# Side-chain swaps in a minibinder against a SUKH-3 domain containing protein

The target was a SUKH-3 domain containing protein.

Target sequence: MSGWSPEIDEVLEASGWTPGRKVDTARWRSMFEAVGLAMHDAAEAFLQEFGGLTVDVSGPGISCARTPFELDPELAWGEEGRFTEWGEDIGRHLYPLGELDHGRFFLGIDEAGVIHLVETWVASFGPMPHAMENLVLGVAPRRIDEGDEQAGLPS

Starting minibinder: RFRFFRGLSREEIYEVADEWAREMGYDGDGPDLFFRVALLPDPEERERRFDVLEEAERRWLRRNR

This is the structural model for those sequences.
């Protein structure tokens, strides 16, 4: 049970998702461990449920255009440095999840389950499961400033 | 669909994006323009601007690869 609206469930089910879906993540884990990227628990949980899916949405969204996304970490192979370099810039362990908009943007996930666009900048869709709603409905991610990210709390 | 910035270092990405920003007449840097265009709500306008970036990257690749 996802906790999303029925609209979101319908989109995900059209892509091949079902409640309780669990796929093997070992191949992705082995691939990226070889280049120094460890699959943290949030990445494993996400990929067990959603790995291998292509979610085909399009048209105007709530605050940005909706575009398809493909949840296959292998699509980031050869570009893993983006996740390590940009992750280091914002103080996060980013793990590759796949691509948005036919390969125009990379998707990543940090240890807290926050989904990001990872490009010449990093932008946050927020944590799962809400991040999935934002991807499906076209809610713009929020750009993360280096060293100032999401702390929010006074020190 | 054209996949921006593949195989490029961070510095090379900035070169391509900054060239695109100059061609677009944008007062900010290339990464800022990329973010703004990525978020455009109108898909047709978004694609038109990304077509210019594709052309810029292809020219950069011909010069540098």
């Amino acid at each position: 049970m996802s906790g999303w609206s029925p609209e979101i469930d319908e989109v995900l089910e059209a892509s091949g998702w079902t409640p309780g879906r669990k796929v093997d993540t070992a191949r992705w884990r082995s691939m990226f461990e070889a280049v120094g990227l460890a699959m943290h628990d949030a990445a494993e949980a996400f990929l067990q449920e959603f790995g291998g899916l292509t979610v085909d949405v399009s048209g105007p969204g709530i605050s940005c255009a909706r575009t398809p996304f493909e949840l296959d970490p292998e699509l980031a192979w050869g570009e893993e440095g983006r996740f390590t370099e940009w992750g280091e810039d914002i103080g996060r362990h980013l793990y590759p999840l796949g691509e948005l908009d036919h390969g125009r943007f990379f998707l990543g996930i940090d240890e807290a389950g926050v989904i990001h666009l990872v490009e010449t900048w990093v932008a946050s869709f927020g944590p799962m499961p809400h991040a999935m709603e934002n991807l499906v409905l076209g809610v713009a991610p929020r750009r993360i400033d280096e060293g100032d990210e999401q702390a929010g709390l006074p020190s | 669909r054209f996949r921006f910035f593949r195989g490029l270092s961070r510095e090379e990405i900035y070169e391509v994006a900054d060239e695109w920003a100059r061609e677009m007449g944008y007062d900010g840097d290339g990464p800022d323009l990329f973010f703004r265009v990525a978020l455009l709500p109108d898909p047709e306008e978004r694609e038109r601007r990304f077509d210019v970036l594709e052309e810029a990257e292809r020219r950069w690749l011909r010069r540098n690869r």

Nothing here was measured: all structures and all effects on binding are computed predictions.

## The binder's third helix and N-terminal loop

The first variant carried P43E, which was expected to make little difference. Binder P43, in helix 3, only grazed target A65, and the glutamate that replaced it found no lasting partner. The position seemed too peripheral for either side chain to matter much, and the starting design remained the current lead.

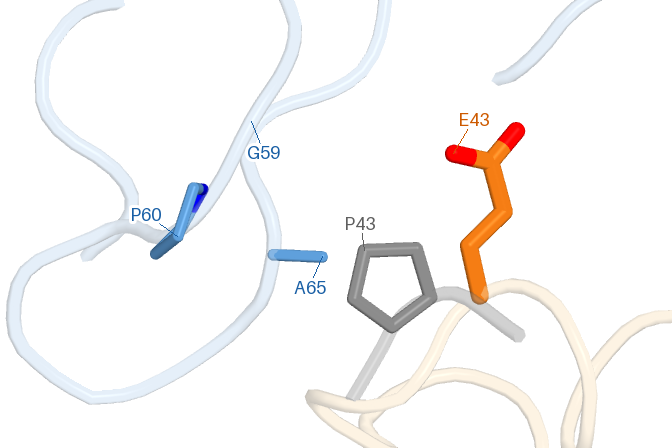
P43E beside target G59, P60 and A65, with the old side chain in gray, the new one in orange and target residues in blue. Here and below, any dashes link polar atoms that lie close in one sampled model; some don't hold up in repeat predictions, and the text doesn't count them.

R6V was expected to hurt. From the binder's N-terminal loop, R6 had rested against target E79 and F106, formed a salt bridge with target E99 and hydrogen-bonded to the backbone of target G103. Valine, short and uncharged, kept none of this. Binder R3 picked up a bond to the G103 backbone, but binder G7 lost its backbone bond to E79, and binder P31 came off target T120. Arginine's reach and charge probably both counted, and it stayed.

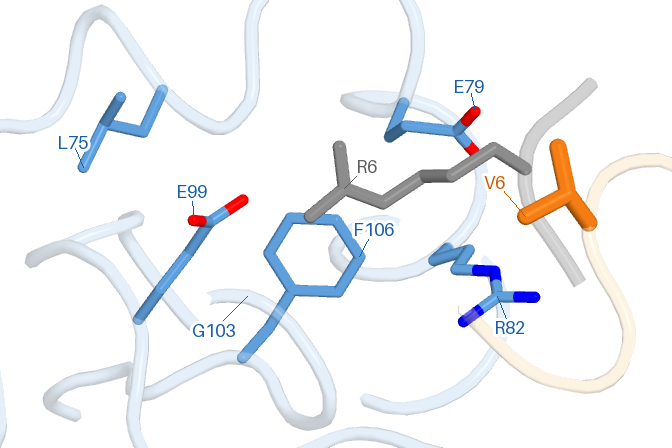
R6V among target L75, E79, R82, E99, G103 and F106.

## Helices 2 and 3, facing target W121 and R104

P31S was expected to help. In binder helix 2, P31 had leaned on target T120 while its backbone hydrogen-bonded to target W121. Serine preserved that bond and added hydrogen bonds to both the side chain and the backbone of T120.

Proline has neither a backbone NH nor a polar side chain, whereas serine offers an NH and a hydroxyl in very little space. The gain likely came from turning a simple touch into a polar match with the threonine. This variant became the current lead, and S31 was carried forward.

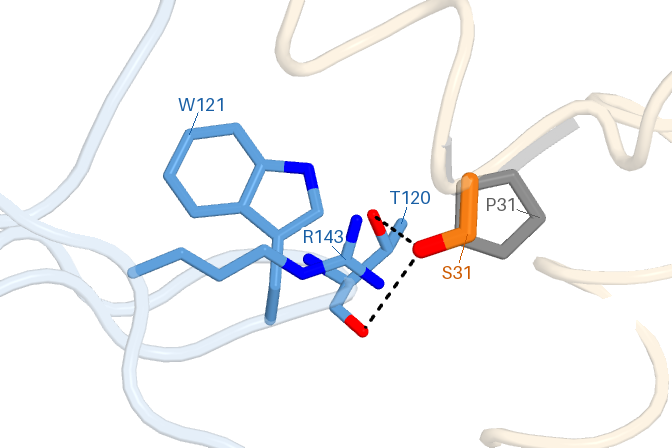
P31S with target T120, W121 and R143.

On that background, F50H was expected to hurt. The phenyl ring of binder F50, in helix 3, had lain against target R104 and F105. Histidine stayed on R104 and even hydrogen-bonded to it, but no longer met F105, and binder R6 lost its bond to the backbone of target G103. The new polar contact apparently could not replace the packing of a larger, more hydrophobic ring, so F50 was kept.

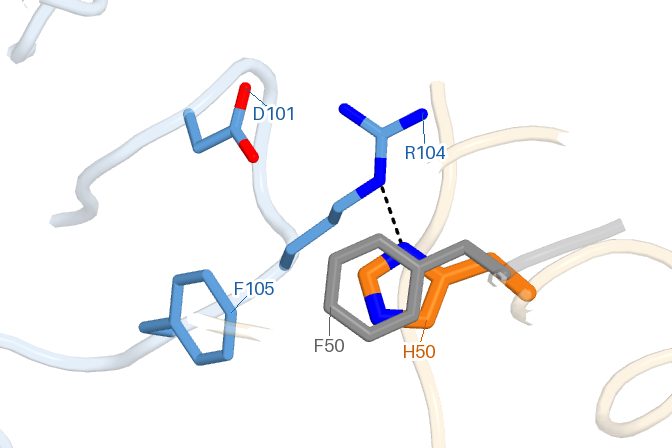
F50H next to target D101, R104 and F105.

A turn earlier in the same helix came R46L, a swap expected to hurt. Binder R46 had formed a salt bridge with target D101, at the price of sitting near the positive charge of target R104. Leucine removed that repulsion but merely brushed either residue. Binder R1 gained salt bridges with target E70 and E99, while binder L39 slipped off target C64. The pairing with D101 seemed worth the awkward neighbor, and the current lead retained R46.

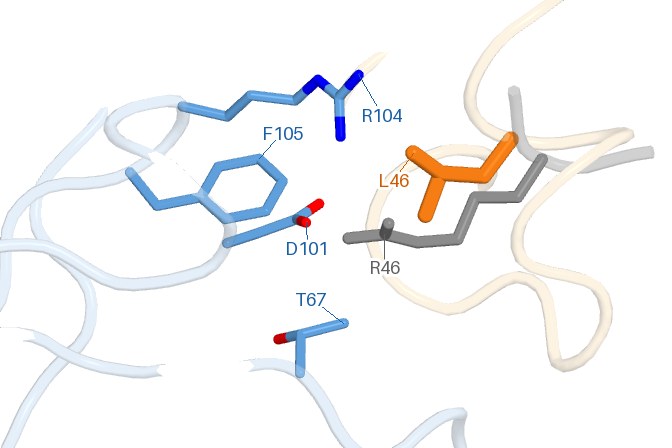
R46L with target T67, D101, R104 and F105.

F35D was expected to hurt badly. Binder F35, in helix 2, had packed against target W121 and R143. Aspartate still touched W121 and made a salt bridge with R143, which might look like a fair trade. However, it has far less surface than a phenyl ring, and stripping water from a carboxylate is costly, which may explain the size of the setback. Binder S31 also lost its backbone bond to W121, and binder F50 its contact with target F105. The swap was dropped.

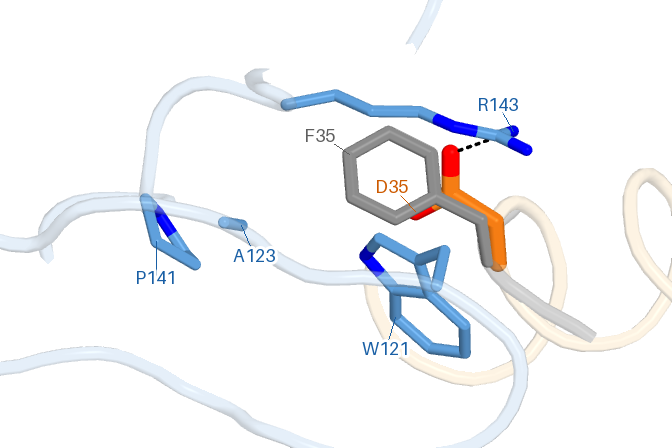
F35D beside target W121, A123, P141 and R143.

## The loop arginines near target E99

Back in the binder's N-terminal loop, R3M was expected to hurt. Methionine is long and flexible like arginine, and it maintained the contact with target G103. What it could not supply was the salt bridge with target E99. With no other contact changes evident, the missing charge was the most likely cause, and R3 stayed in place.

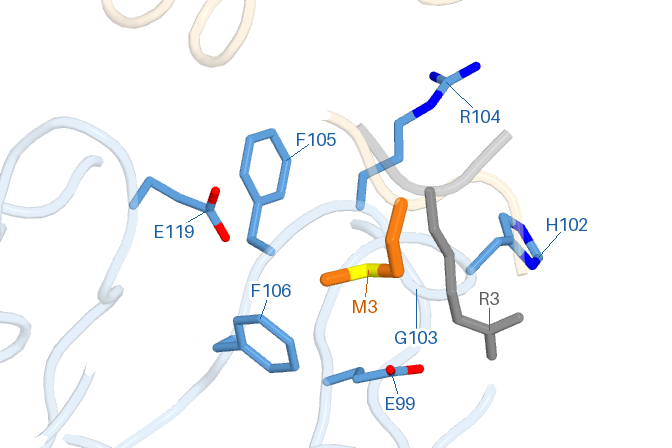
R3M and its target surroundings, including E99, H102, G103 and R104.

The next variant, R6I, was expected to hurt as well. Unlike valine, isoleucine preserved the packing against target E79 and F106. It still gave up the salt bridge with target E99 and the bond to the backbone of target G103, and a new bond from binder R3 to the backbone of target L75 did not make up the difference. Taken together, the valine and isoleucine results suggested that this position needed arginine's charged, hydrogen-bonding tip. The current lead was unchanged.

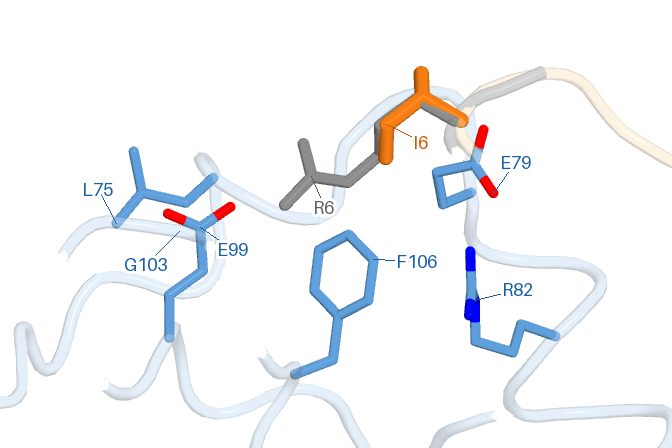
R6I among target L75, E79, R82, E99, G103 and F106.

## Around target T120 and F105

I13E, in binder helix 1, was expected to help. Isoleucine had simply rested on target T120. Glutamate held on to that contact and added a salt bridge with target R82, although it also came near the negative charge of target E79.

The binder's loop adjusted too. R1 paired with target D101, R6 moved away from R82 and switched its hydrogen bond from the backbone of target G103 to that of target W77, and F5 lost its backbone bond to R82. The new charge pair at position 13 was the most direct explanation, though these shifts may have contributed. The current lead now carried both P31S and I13E.

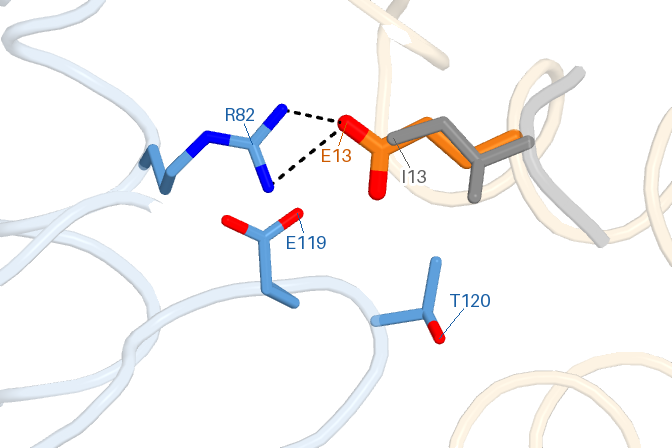
I13E with target R82, E119 and T120.

Against this new lead, F50L was expected to hurt. Leucine remained on target R104 but lost target F105, just as histidine had. New contacts elsewhere, including a backbone hydrogen bond between binder L40 and target A65, did not compensate, and binder R6 let go of the backbone of target W77. Since a polar ring and an aliphatic side chain had both fallen short, phenylalanine's advantage probably lay in spanning R104 and F105. It was retained.

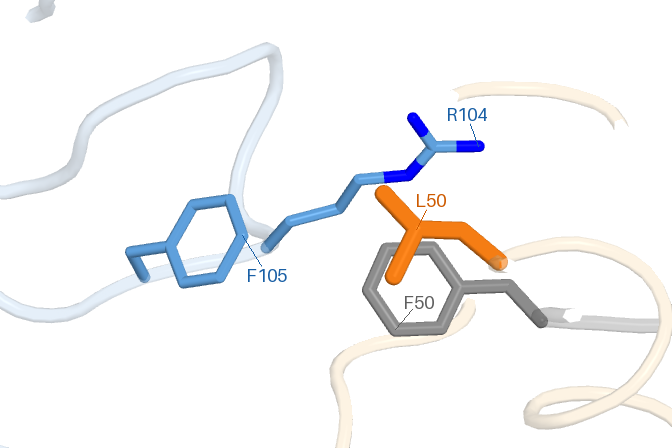
F50L against target R104 and F105.

A17L was expected to hurt. Binder A17, in helix 1, had no persistent contact with the target, and leucine reached far enough to touch target T120. At the same time, binder F5 came off T120 and binder R1 lost its salt bridge with target D101. The larger side chain may have crowded a spot that the loop already occupied, gaining its own contact at the expense of others. Alanine stayed.

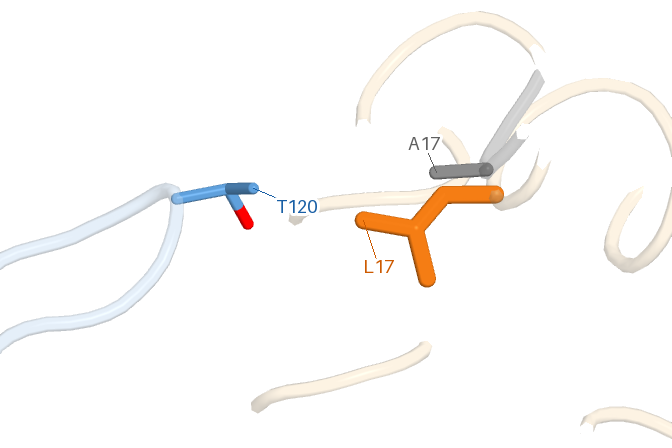
A17L near target T120.

With D29E, the expected effect was neutral. This position lay in the binder loop before helix 2, and neither aspartate nor glutamate engaged the target in a sustained way. Lengthening the side chain while keeping its charge apparently changed little, and the swap was not carried forward.

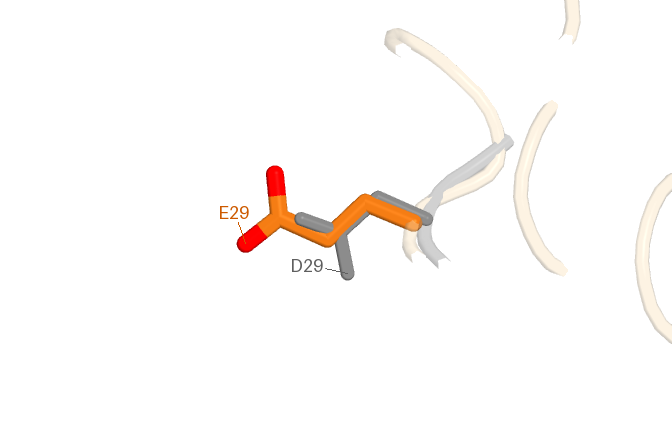
D29E, with no target residue near enough to be drawn.

In binder helix 2, F34D was expected to hurt. F34 had nestled among target F105, E119 and W121. Aspartate still touched both aromatic residues and hydrogen-bonded to W121, but it placed a negative charge beside E119. Farther off, binder R1, F4 and R10 lost contacts with target D101, R104 and W86, respectively. An aromatic patch bordered by an acid was plausibly a poor home for a carboxylate, and the current lead kept F34.

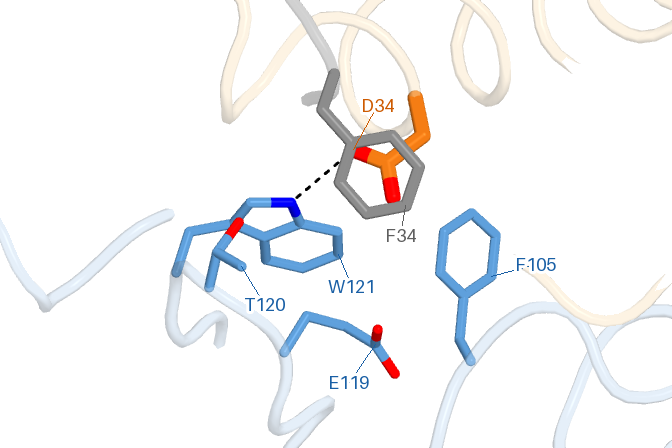
F34D among target F105, E119, T120 and W121.

## The target helix bearing W86, and the R143 patch

R10Q was expected to hurt a great deal. From binder helix 1, R10 had lain against target W86 and formed a salt bridge with target D89. Arginine suits such a site because it can cover an aromatic ring while offering its charge to a nearby acid. Glutamine, shorter and neutral, held neither contact, which probably accounted for much of the loss. The salt bridge between binder R1 and target D101 also disappeared, and the variant was set aside.

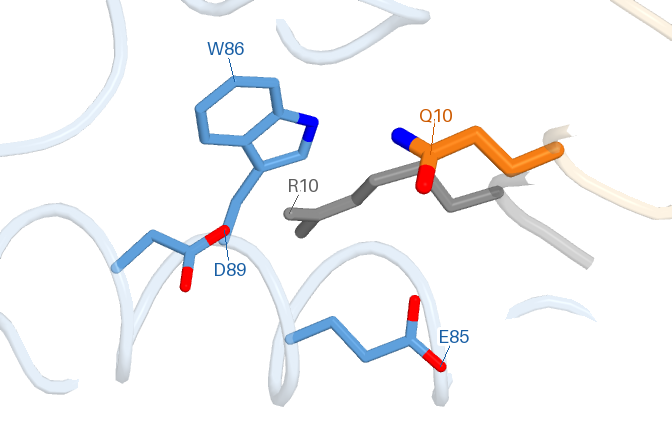
R10Q facing target E85, W86 and D89.

F35D came up again, now with E13 in the binder, and was once more expected to hurt severely. Aspartate touched target W121 and paired with target R143 as before, this time also sitting close to the negative charge of target E146. Binder Y14 came off target T120, and binder S31 lost its bond to that residue's backbone. Gains elsewhere, such as a backbone bond from binder F5 to target R82, did not rescue it. A large setback on both backgrounds strengthened the case for keeping the ring.

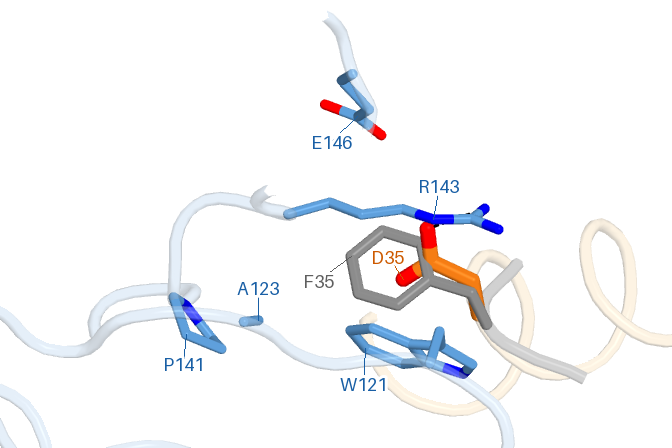
F35D beside target W121, A123, P141, R143 and E146.

R10M, too, was expected to hurt substantially. Methionine kept the contact with target W86 that glutamine had lost, but it could not form the salt bridge with target D89. That bridge was missing with both replacements, suggesting that covering the tryptophan was not enough. The comparison was imperfect, because binder R1 also left target D101 and H102, while binder L39 gained contacts with target C64 and P141. R10 remained in the current lead.

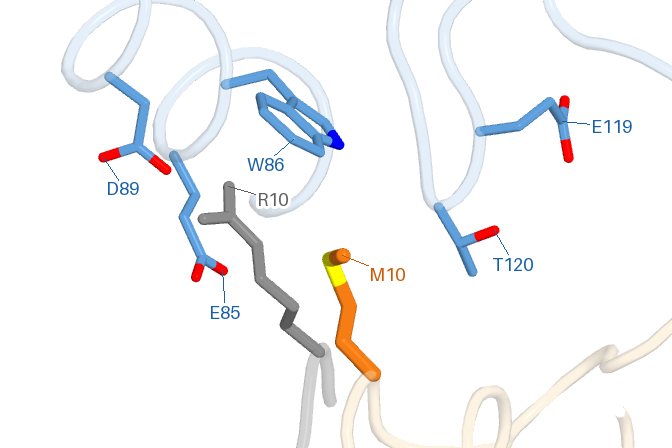
R10M with target E85, W86, D89, E119 and T120.

For E13L, the prediction was that it would hurt sharply. Leucine packed against target R82 and T120 and removed the charge near target E79, but sacrificed the salt bridge with R82. Binder R1 also traded target D101 and H102 for target E70 and E99. Both isoleucine and leucine had now fared worse than glutamate, consistent with a preference for an acid opposite R82. The contacts did not clearly explain why the gap was larger for leucine. E13 was kept.

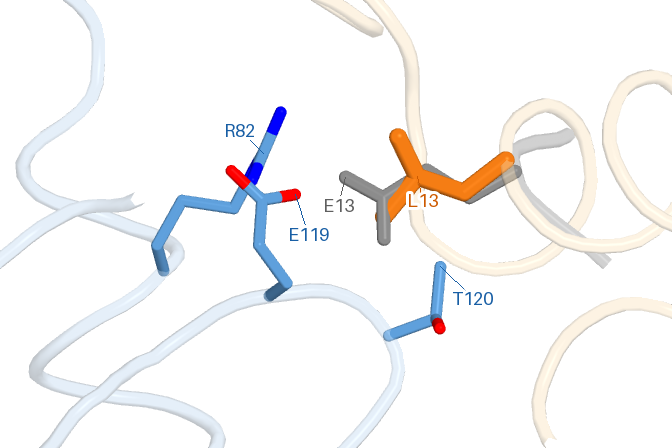
E13L with target R82, E119 and T120.

## The interface as a whole

The best design overall carried P31S and I13E. Together these swaps were expected to help greatly relative to the start, and the interface was predicted with confidence.

Final minibinder: RFRFFRGLSREEEYEVADEWAREMGYDGDGSDLFFRVALLPDPEERERRFDVLEEAERRWLRRNR

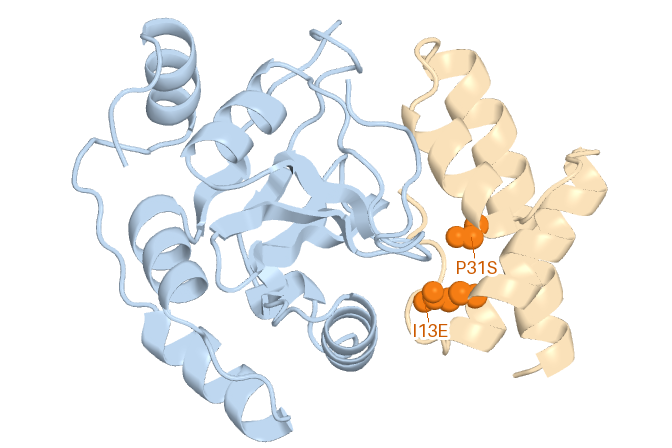
The final complex, with the target in pale blue, the binder in pale orange and the side chains changed by I13E and P31S as orange spheres.

The predictions favored a binder that met the target's charges with long side chains of opposite sign. That meant arginine at binder positions 3 and 6 for target E99, at 46 for target D101 and especially at 10 for target W86 and D89, along with glutamate at 13 for target R82. At binder position 31, they favored a small hydrogen-bonding serine against target T120.

They also favored phenylalanine wherever helices 2 and 3 were tested against the target's aromatic surface: binder F34 on target F105 and W121, binder F35 on target W121 and R143, and binder F50 across target R104 and F105. Binder positions 29 and 43 were indifferent to the one swap tried at each.

The changes to avoid, on these predictions, were replacing a salt-bridging residue with a neutral one, adding bulk at binder position 17, and exchanging an interface phenylalanine for something smaller, even when the replacement offered a new hydrogen bond or salt bridge.